Scientist: How does a nanobody grip a surface where acidic side chains, exposed strand backbone and a hydrophobic patch lie side by side? That is the problem posed by this eukaryotic glycine cleavage system H protein.

The target sequence is: MRRALFCPAATVAATIRFYTTRFFTDSHEWVEHGDGIATIGITAHAQENLGDVVYVALPNVGDKITERDMLGEVESVKATSNVYCPVTGVVHAVNEKVKDEPSLINRSAEADGWLVKVKCDEIPKGLMTADEYNKFIE

The starting nanobody is: QLQLVESGGGLVQAGGSLRLSCTASGSTGLMGWFRQGPGKEREFVASIYGVGGKTYYADSVKGRFTISRDNAKNTLYLQMNSLKSEDTAVYYCAARNGIGSDRENYHWGKGTRVTVSS

Here is the predicted structure of the unmutated complex.
Amino acid sequence: MRRALFCPAATVAATIRFYTTRFFTDSHEWVEHGDGIATIGITAHAQENLGDVVYVALPNVGDKITERDMLGEVESVKATSNVYCPVTGVVHAVNEKVKDEPSLINRSAEADGWLVKVKCDEIPKGLMTADEYNKFIE
Amino acid sequence: QLQLVESGGGLVQAGGSLRLSCTASGSTGLMGWFRQGPGKEREFVASIYGVGGKTYYADSVKGRFTISRDNAKNTLYLQMNSLKSEDTAVYYCAARNGIGSDRENYHWGKGTRVTVSS
């Protein structure tokens, strides 16, 4: 009996960071998914329409959340916006810096101003690409 | 259009308890209770955020009233304990429309009457 010694070595999982593709919703959330974690925030368009953000309500770590559930509330001096979750999973982290300094959303909505990270296997299909979203908000 | 329907009002003896409910026709953000006593302006009672559950209370009700909500049922509650005659009012459920709405633009229920007898 021969062992299958000619099999190629398994590809070593590289530590190379894979660039993730960002997707968008019609309620003005963005989501980036990598390594089983979805990072979620509001778009620059949404923060521009809100104006100066003064408060944000976020869930608790460990909360179970279903696609389209309310994930948060962003309040400005002139308006409010409900934030809806684009994925189904468990809240992995909330951005404590945004809770302490809500204006970070105005300065960096699509980067440091992320709101919630959700542990989930994949994002749903049918979310908008950046080009589709840009067309949607025109 | 968001609709809010209160229930649970009634006549109760001073020192007694009553639980108000408010069912929303859909998902909401910040919800709260307001009241208007005879000859008085409408005043804030309590509020609760839809996410994270942070609560606020008027000083006059702290320690006696507890606001809570069940988001799966779109229902807001107010547990009122140690009731006083000064708590006599029409109690209104309110919710803030969170989709592009003005910060002070509330949807209101029609109210439920609470009478506290001595």
């Amino acid at each position: 009996m021969r062992r299958a010694l000619f099999c190629p070595a398994a590809t070593v999982a590289a530590t190379i960071r894979f660039y993730t593709t960002r997707f968008f919703t019609d309620s003005h959330e963005w989501v980036e998914h990598g390594d089983g974690i979805a990072t979620i925030g509001i778009t620059a368009h949404a923060q521009e329409n809100l104006g100066d953000v003064v408060y944000v309500a976020l869930p608790n770590v460990g909360d179970k959340i279903t696609e389209r559930d309310m994930l948060g509330e962003v309040e400005s001096v002139k308006a409010t916006s409900n934030v809806y979750c684009p994925v189904t999973g468990v809240v992995h982290a909330v951005n404590e810096k945004v809770k302490d300094e809500p204006s970070l959303i105005n300065r960096s909505a699509e980067a440091d101003g992320w709101l919630v990270k959700v542990k989930c296997d994949e994002i749903p299909k049918g979310l908008m690409t950046a080009d589709e979203y840009n067309k949607f908000i025109e | 259009q968001l609709q809010l329907v209160e229930s649970g009002g009634g006549l109760v003896q001073a020192g007694g308890s009553l639980r108000l409910s408010c069912t929303a026709s859909g998902s909401t953000g910040l919800m709260g209770w307001f009241r208007q006593g005879p000859g008085k302006e409408r005043e804030f009672v309590a509020s609760i955020y839809g996410v994270g559950g942070k609560t606020y209370y008027a000083d006059s009700v702290k320690g006696r009233f507890t606001i809570s909500r069940d988001n799966a049922k779109n229902t807001l509650y107010l547990q009122m304990n140690s009731l006083k005659s000064e708590d006599t009012a029409v109690y209104y459920c309110a919710a803030r429309n969170g989709i592009g709405s003005d910060r002070e633009n509330y949807h209101w229920g029609k109210g439920t009457r609470v009478t506290v007898s001595s």

Colleague: All structures and outcomes here come from computation, not experiment. Numbering runs sequentially along each chain. Initially, binder V51 occupies the hydrophobic patch, while binder Y49, R96 and R103 engage target E75. The binder backbone hydrogen-bonds to target E73 through L30, G50 and V51, and to target T80 through G100 and S101.

Scientist: What does the binder mutation G100S do as a first step?

Colleague: It is predicted to boost binding greatly. Serine keeps glycine's backbone pairing with target T80 and adds a backbone hydrogen bond to target S81. Elsewhere, binder R96 gains a salt bridge to target E73, binder N97 bonds to target N82, and binder I99 meets target S27. Replacing flexible glycine may steady the loop. G100S joins the parent sequence, the best design so far.

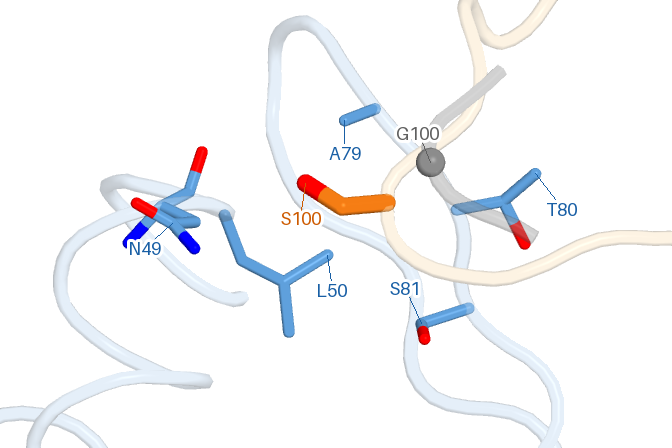
G100S is shown near target T80 and S81, with the old side chain gray, the new one orange and target residues blue. These views use one predicted model apiece and draw its polar contacts as dashes; the text counts only contacts that most of the models share.

Scientist: And R103L, further along that loop?

Colleague: It underperforms badly in silico. Arginine forms a salt bridge with target E75, hydrogen-bonds to the backbone of target S76 and K78, and lies against K78 and A79. Leucine yields no reliable pose, plausibly because it offers neither charge nor side-chain hydrogen bonds.

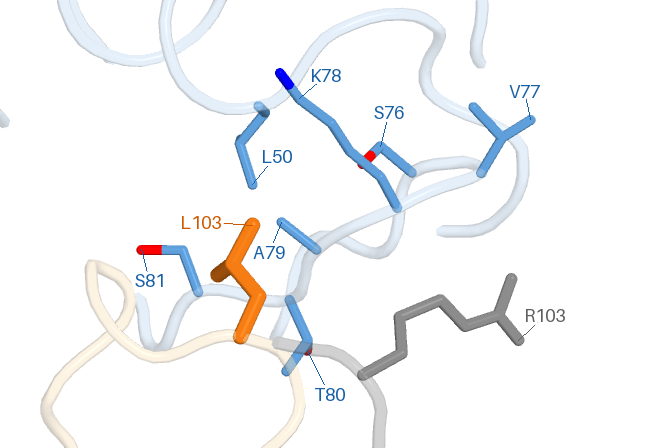
R103L is overlaid on the parent pose near target S76, K78 and A79.

Scientist: How does V51M fare at the hydrophobic patch?

Colleague: It is a far poorer predicted binder. Valine nestles against target L58, P59, M70, L71 and G72, whereas the methionine variant cannot be placed with confidence. The patch may select for shape as well as hydrophobicity.

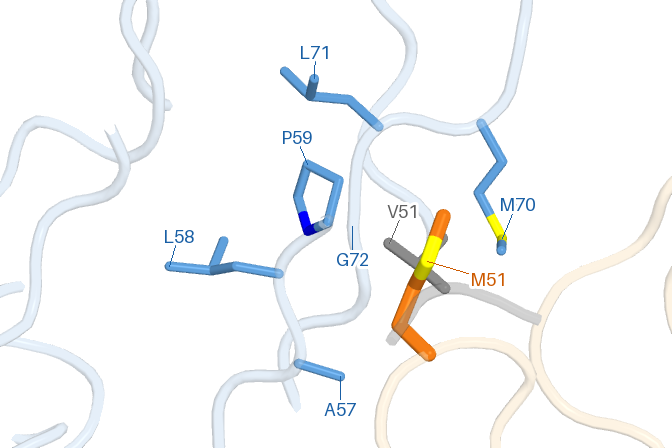
V51M appears among target L58, P59, M70, L71 and G72.

Scientist: What about S100D?

Colleague: It is predicted to destabilize the complex severely. Serine's backbone bonds to target T80 and S81 give way to an uncertain binding mode. An added negative charge may be unwelcome against this acidic site.

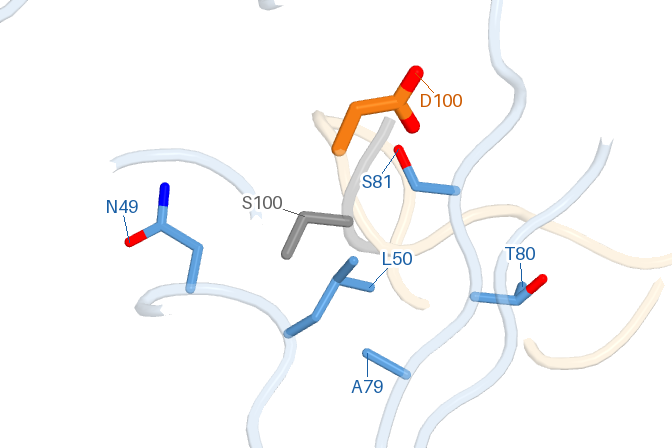
S100D is superimposed on the parent pose beside target T80 and S81.

Scientist: Does G29R, in the first binding loop, change things?

Colleague: It sharply diminishes predicted binding. Glycine only grazes target M70, E73 and N82, and arginine leaves no dependable model. There may be too little room for a long side chain.

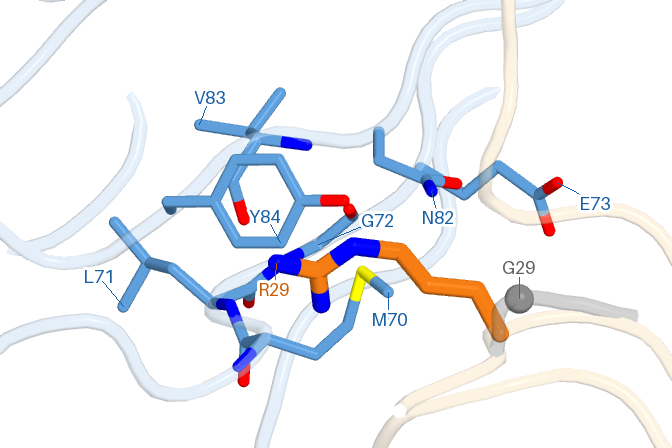
G29R is laid onto the parent pose near target M70, E73 and N82.

Scientist: And the opposite charge, G29E?

Colleague: That too is a much poorer predicted binder, with no trustworthy pose to replace glycine's light contacts. Since both charges lose, I suspect a need for small size or glycine's backbone freedom.

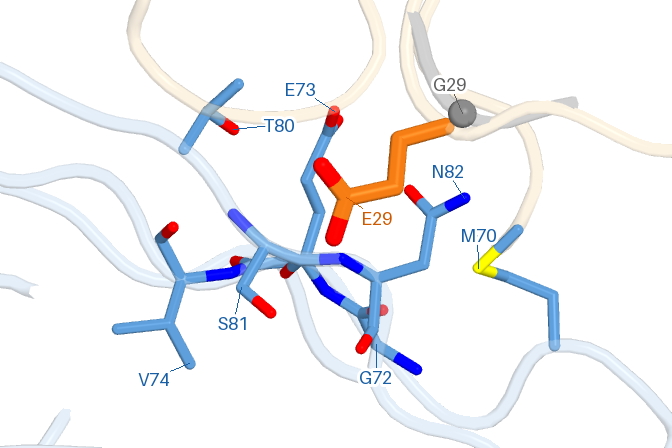
G29E is overlaid on the parent pose beside target M70, E73 and N82.

Scientist: What happens with Y49R, facing the glutamates?

Colleague: It underperforms by a wide margin in silico. Tyrosine rests across target Y55, A57, E73 and E75 and hydrogen-bonds to E75. The arginine variant has no settled placement, suggesting that complementary charge cannot replace the ring's fit.

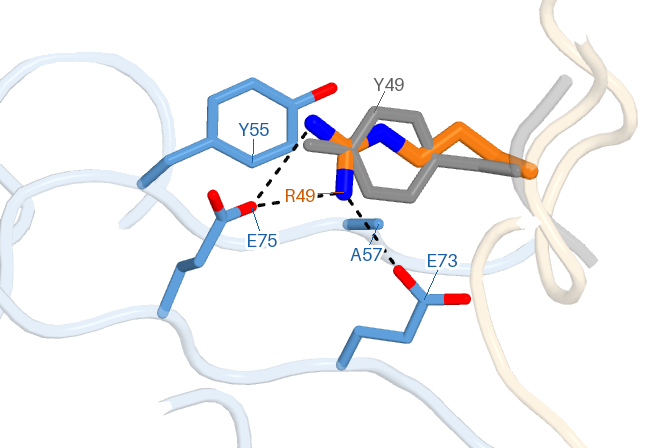
Y49R is shown with target Y55, A57, E73 and E75.

Scientist: How about the charge reversal R103E?

Colleague: It is predicted to diminish binding greatly, and its pose is unresolved. Glutamate cannot reproduce arginine's salt bridge to target E75 and would probably repel that residue. Together with leucine, it points to a need for positive charge here.

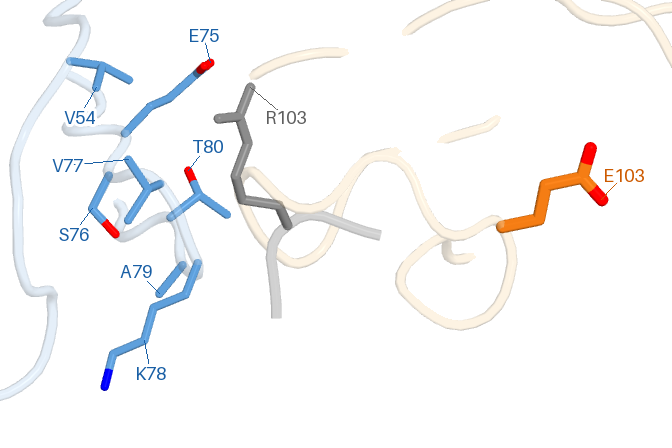
R103E is placed on the parent pose near target E75, S76 and K78.

Scientist: What does G52Y do?

Colleague: It strongly destabilizes the predicted complex. Glycine skims target L58, P59 and N60, while tyrosine gives no convincing arrangement. The ring may crowd that target loop or distort the turn carrying binder V51.

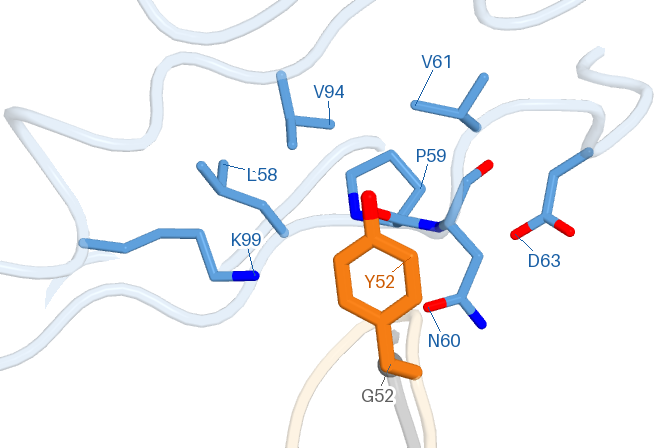
G52Y is superimposed on the parent pose by target L58, P59 and N60.

Scientist: Back in the third binding loop, what about I99Q?

Colleague: It is a poorer predicted binder. Isoleucine leans on target S27 and Y84, but glutamine contacts target S81 instead. Binder N97 and G98 lose their hydrogen bonds to target N82, and binder S100 loses its bond to target S81. Isoleucine's packing seems to hold its neighbours in register.

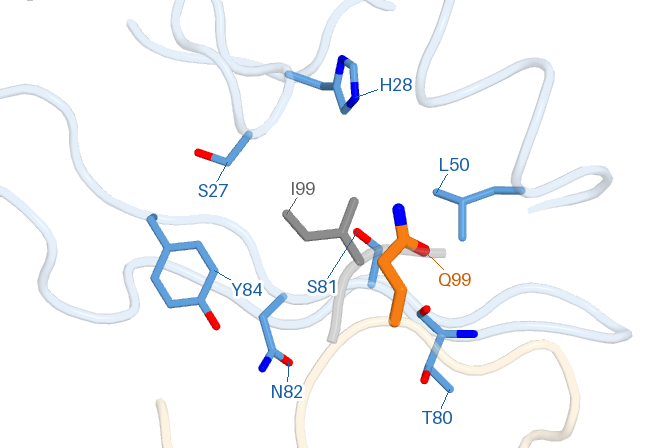
I99Q appears with target S27, S81, N82 and Y84.

Scientist: And V51N?

Colleague: It underperforms heavily in silico, with no credible bound structure. Valine's contacts around target L58, P59 and M70 are largely nonpolar, so an amide there would probably shed water without finding good hydrogen-bond partners.

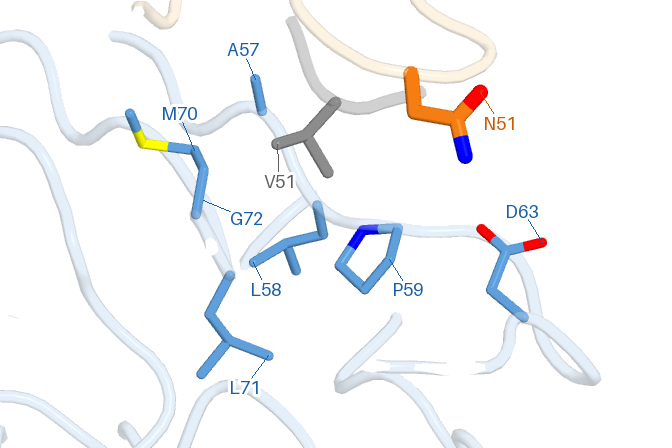
V51N is laid onto the parent pose among target L58, P59 and M70.

Scientist: How does N97R compare with the parent sequence?

Colleague: It is a far poorer predicted binder. Asparagine hydrogen-bonds to target N82, whereas arginine leaves the docking uncertain. Its side chain may be too long for that close polar contact.

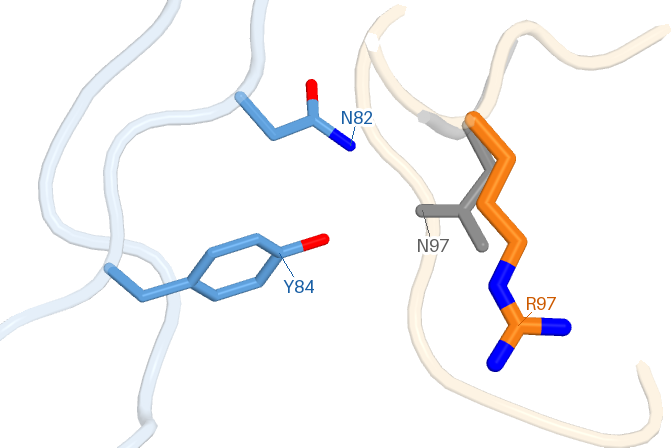
N97R is shown beside target N82 and Y84.

Scientist: V51I adds a single carbon. What follows?

Colleague: It is predicted to diminish binding substantially. Isoleucine retains valine's contacts with target L58, P59, M70, L71 and G72 and even adds target A57. The contacts do not explain this loss.

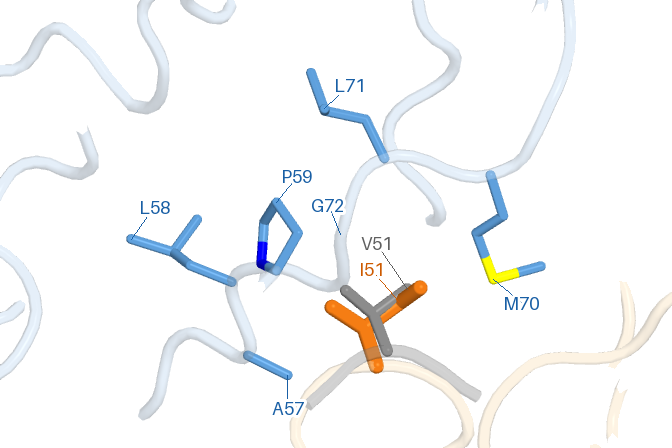
V51I appears among target A57, L58, P59 and M70.

Scientist: What about Y49D?

Colleague: It greatly destabilizes the modelled complex, and no reliable pose emerges. Aspartate lacks the ring that covers target Y55 and A57, and would bring negative charge toward target E73 and E75. Either could contribute.

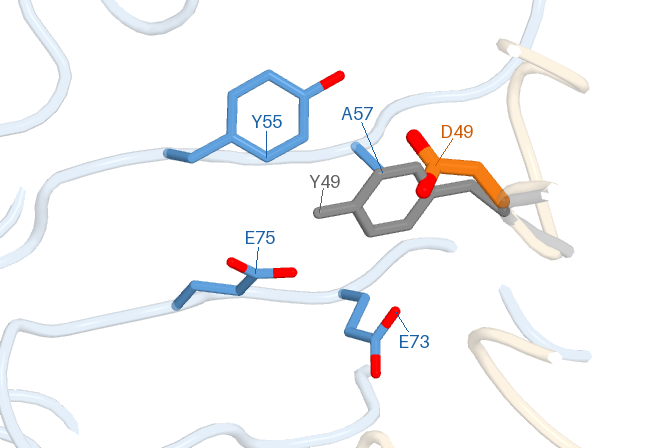
Y49D is overlaid on the parent pose near target Y55, A57, E73 and E75.

Scientist: And if the step is S100T?

Colleague: It underperforms in silico. Serine's backbone hydrogen bonds with target T80 and S81 dwindle to glancing contact. Threonine branches close to the backbone, which may push the loop out of alignment.

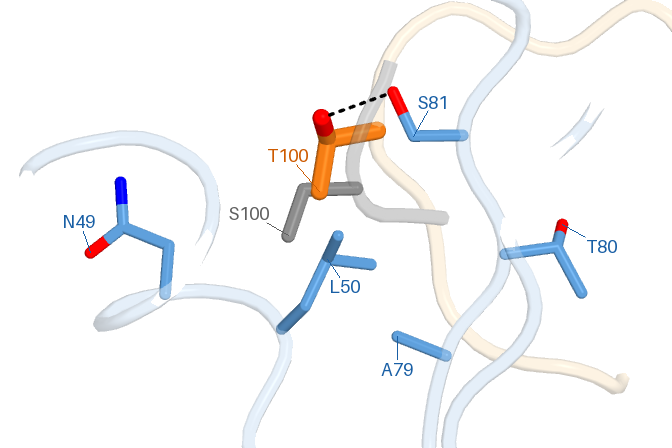
S100T is shown next to target T80 and S81.

Scientist: What about S100N?

Colleague: It is a better predicted binder. Asparagine preserves the backbone bonds to target T80 and S81 and also reaches target N49, in a helix. Packing against target E75 shifts from binder Y49 and R96 to binder R103. A neutral side chain that branches further out apparently adds reach without disturbing the backbone. The parent sequence now carries N100.

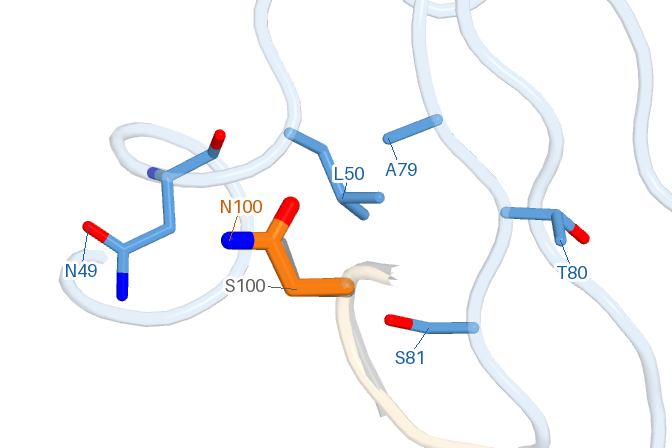
S100N is shown with target N49, T80 and S81.

Scientist: On that background, what does I99S do?

Colleague: It is predicted to diminish binding sharply. Isoleucine's packing on target S27 and Y84 disappears, and serine merely brushes target T80. Binder N97 loses its bond to target N82, and binder N100 loses its contact with target N49 and bond to S81, although binder V51 gains target A57. As with glutamine, the loop seems to lose a hydrophobic support.

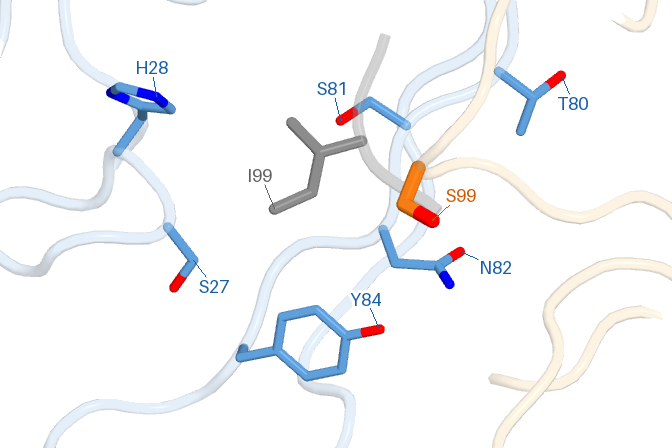
I99S appears near target S27, T80 and Y84.

Scientist: And Y49R, now that the binder has N100?

Colleague: It again underperforms greatly in silico. This time arginine forms salt bridges with target E73 and E75 and still touches target Y55, but tyrosine's packing on target A57 and E73 is gone. Binder R96 also loses its salt bridge to target E73, so the arginines may compete for the same partner.

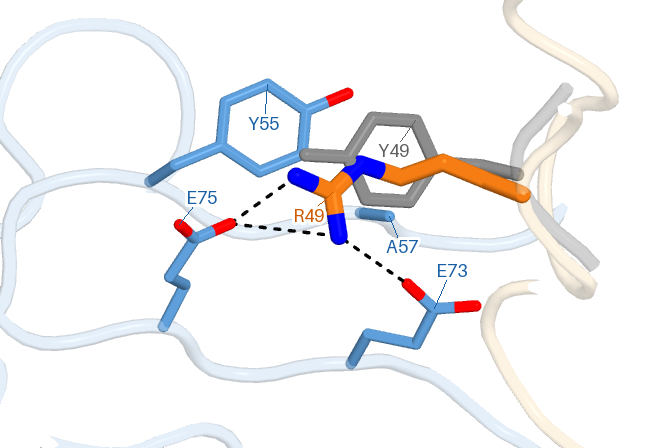
Y49R is drawn against target Y55, A57, E73 and E75.

Scientist: Which design is best overall?

Colleague: The one carrying G100N, reached through G100S and then S100N. It far outperforms the start in silico, and its interface is modelled with confidence.

Its sequence is: QLQLVESGGGLVQAGGSLRLSCTASGSTGLMGWFRQGPGKEREFVASIYGVGGKTYYADSVKGRFTISRDNAKNTLYLQMNSLKSEDTAVYYCAARNGINSDRENYHWGKGTRVTVSS

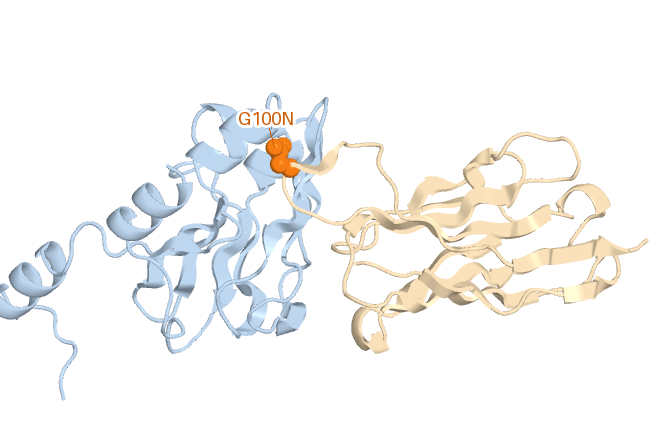
The whole complex shows the target in pale blue and the binder in pale orange, with the G100N side chain as orange spheres.

Scientist: So what does this target want from a binder?

Colleague: The predictions favor a loop that pairs its backbone with target T80 and N82, through binder G98, N100 and S101. At binder position 100 they prefer neutral, polar asparagine, then serine, over glycine, threonine or aspartate. Binder N97 supplies a short hydrogen-bonding side chain, and binder I99 supplies hydrophobic support. Around target E73 and E75, they favor positive charge from binder R96 and R103 alongside the aromatic ring of binder Y49, though the case for R96 rests on contacts alone. The hydrophobic patch is best served by compact valine at binder position 51.

On the binder, the predictions argue against larger or polar replacements for V51, polar ones for I99, charged ones for Y49, arginine at 97, removing R103's positive charge, and bulky side chains at G29 or G52.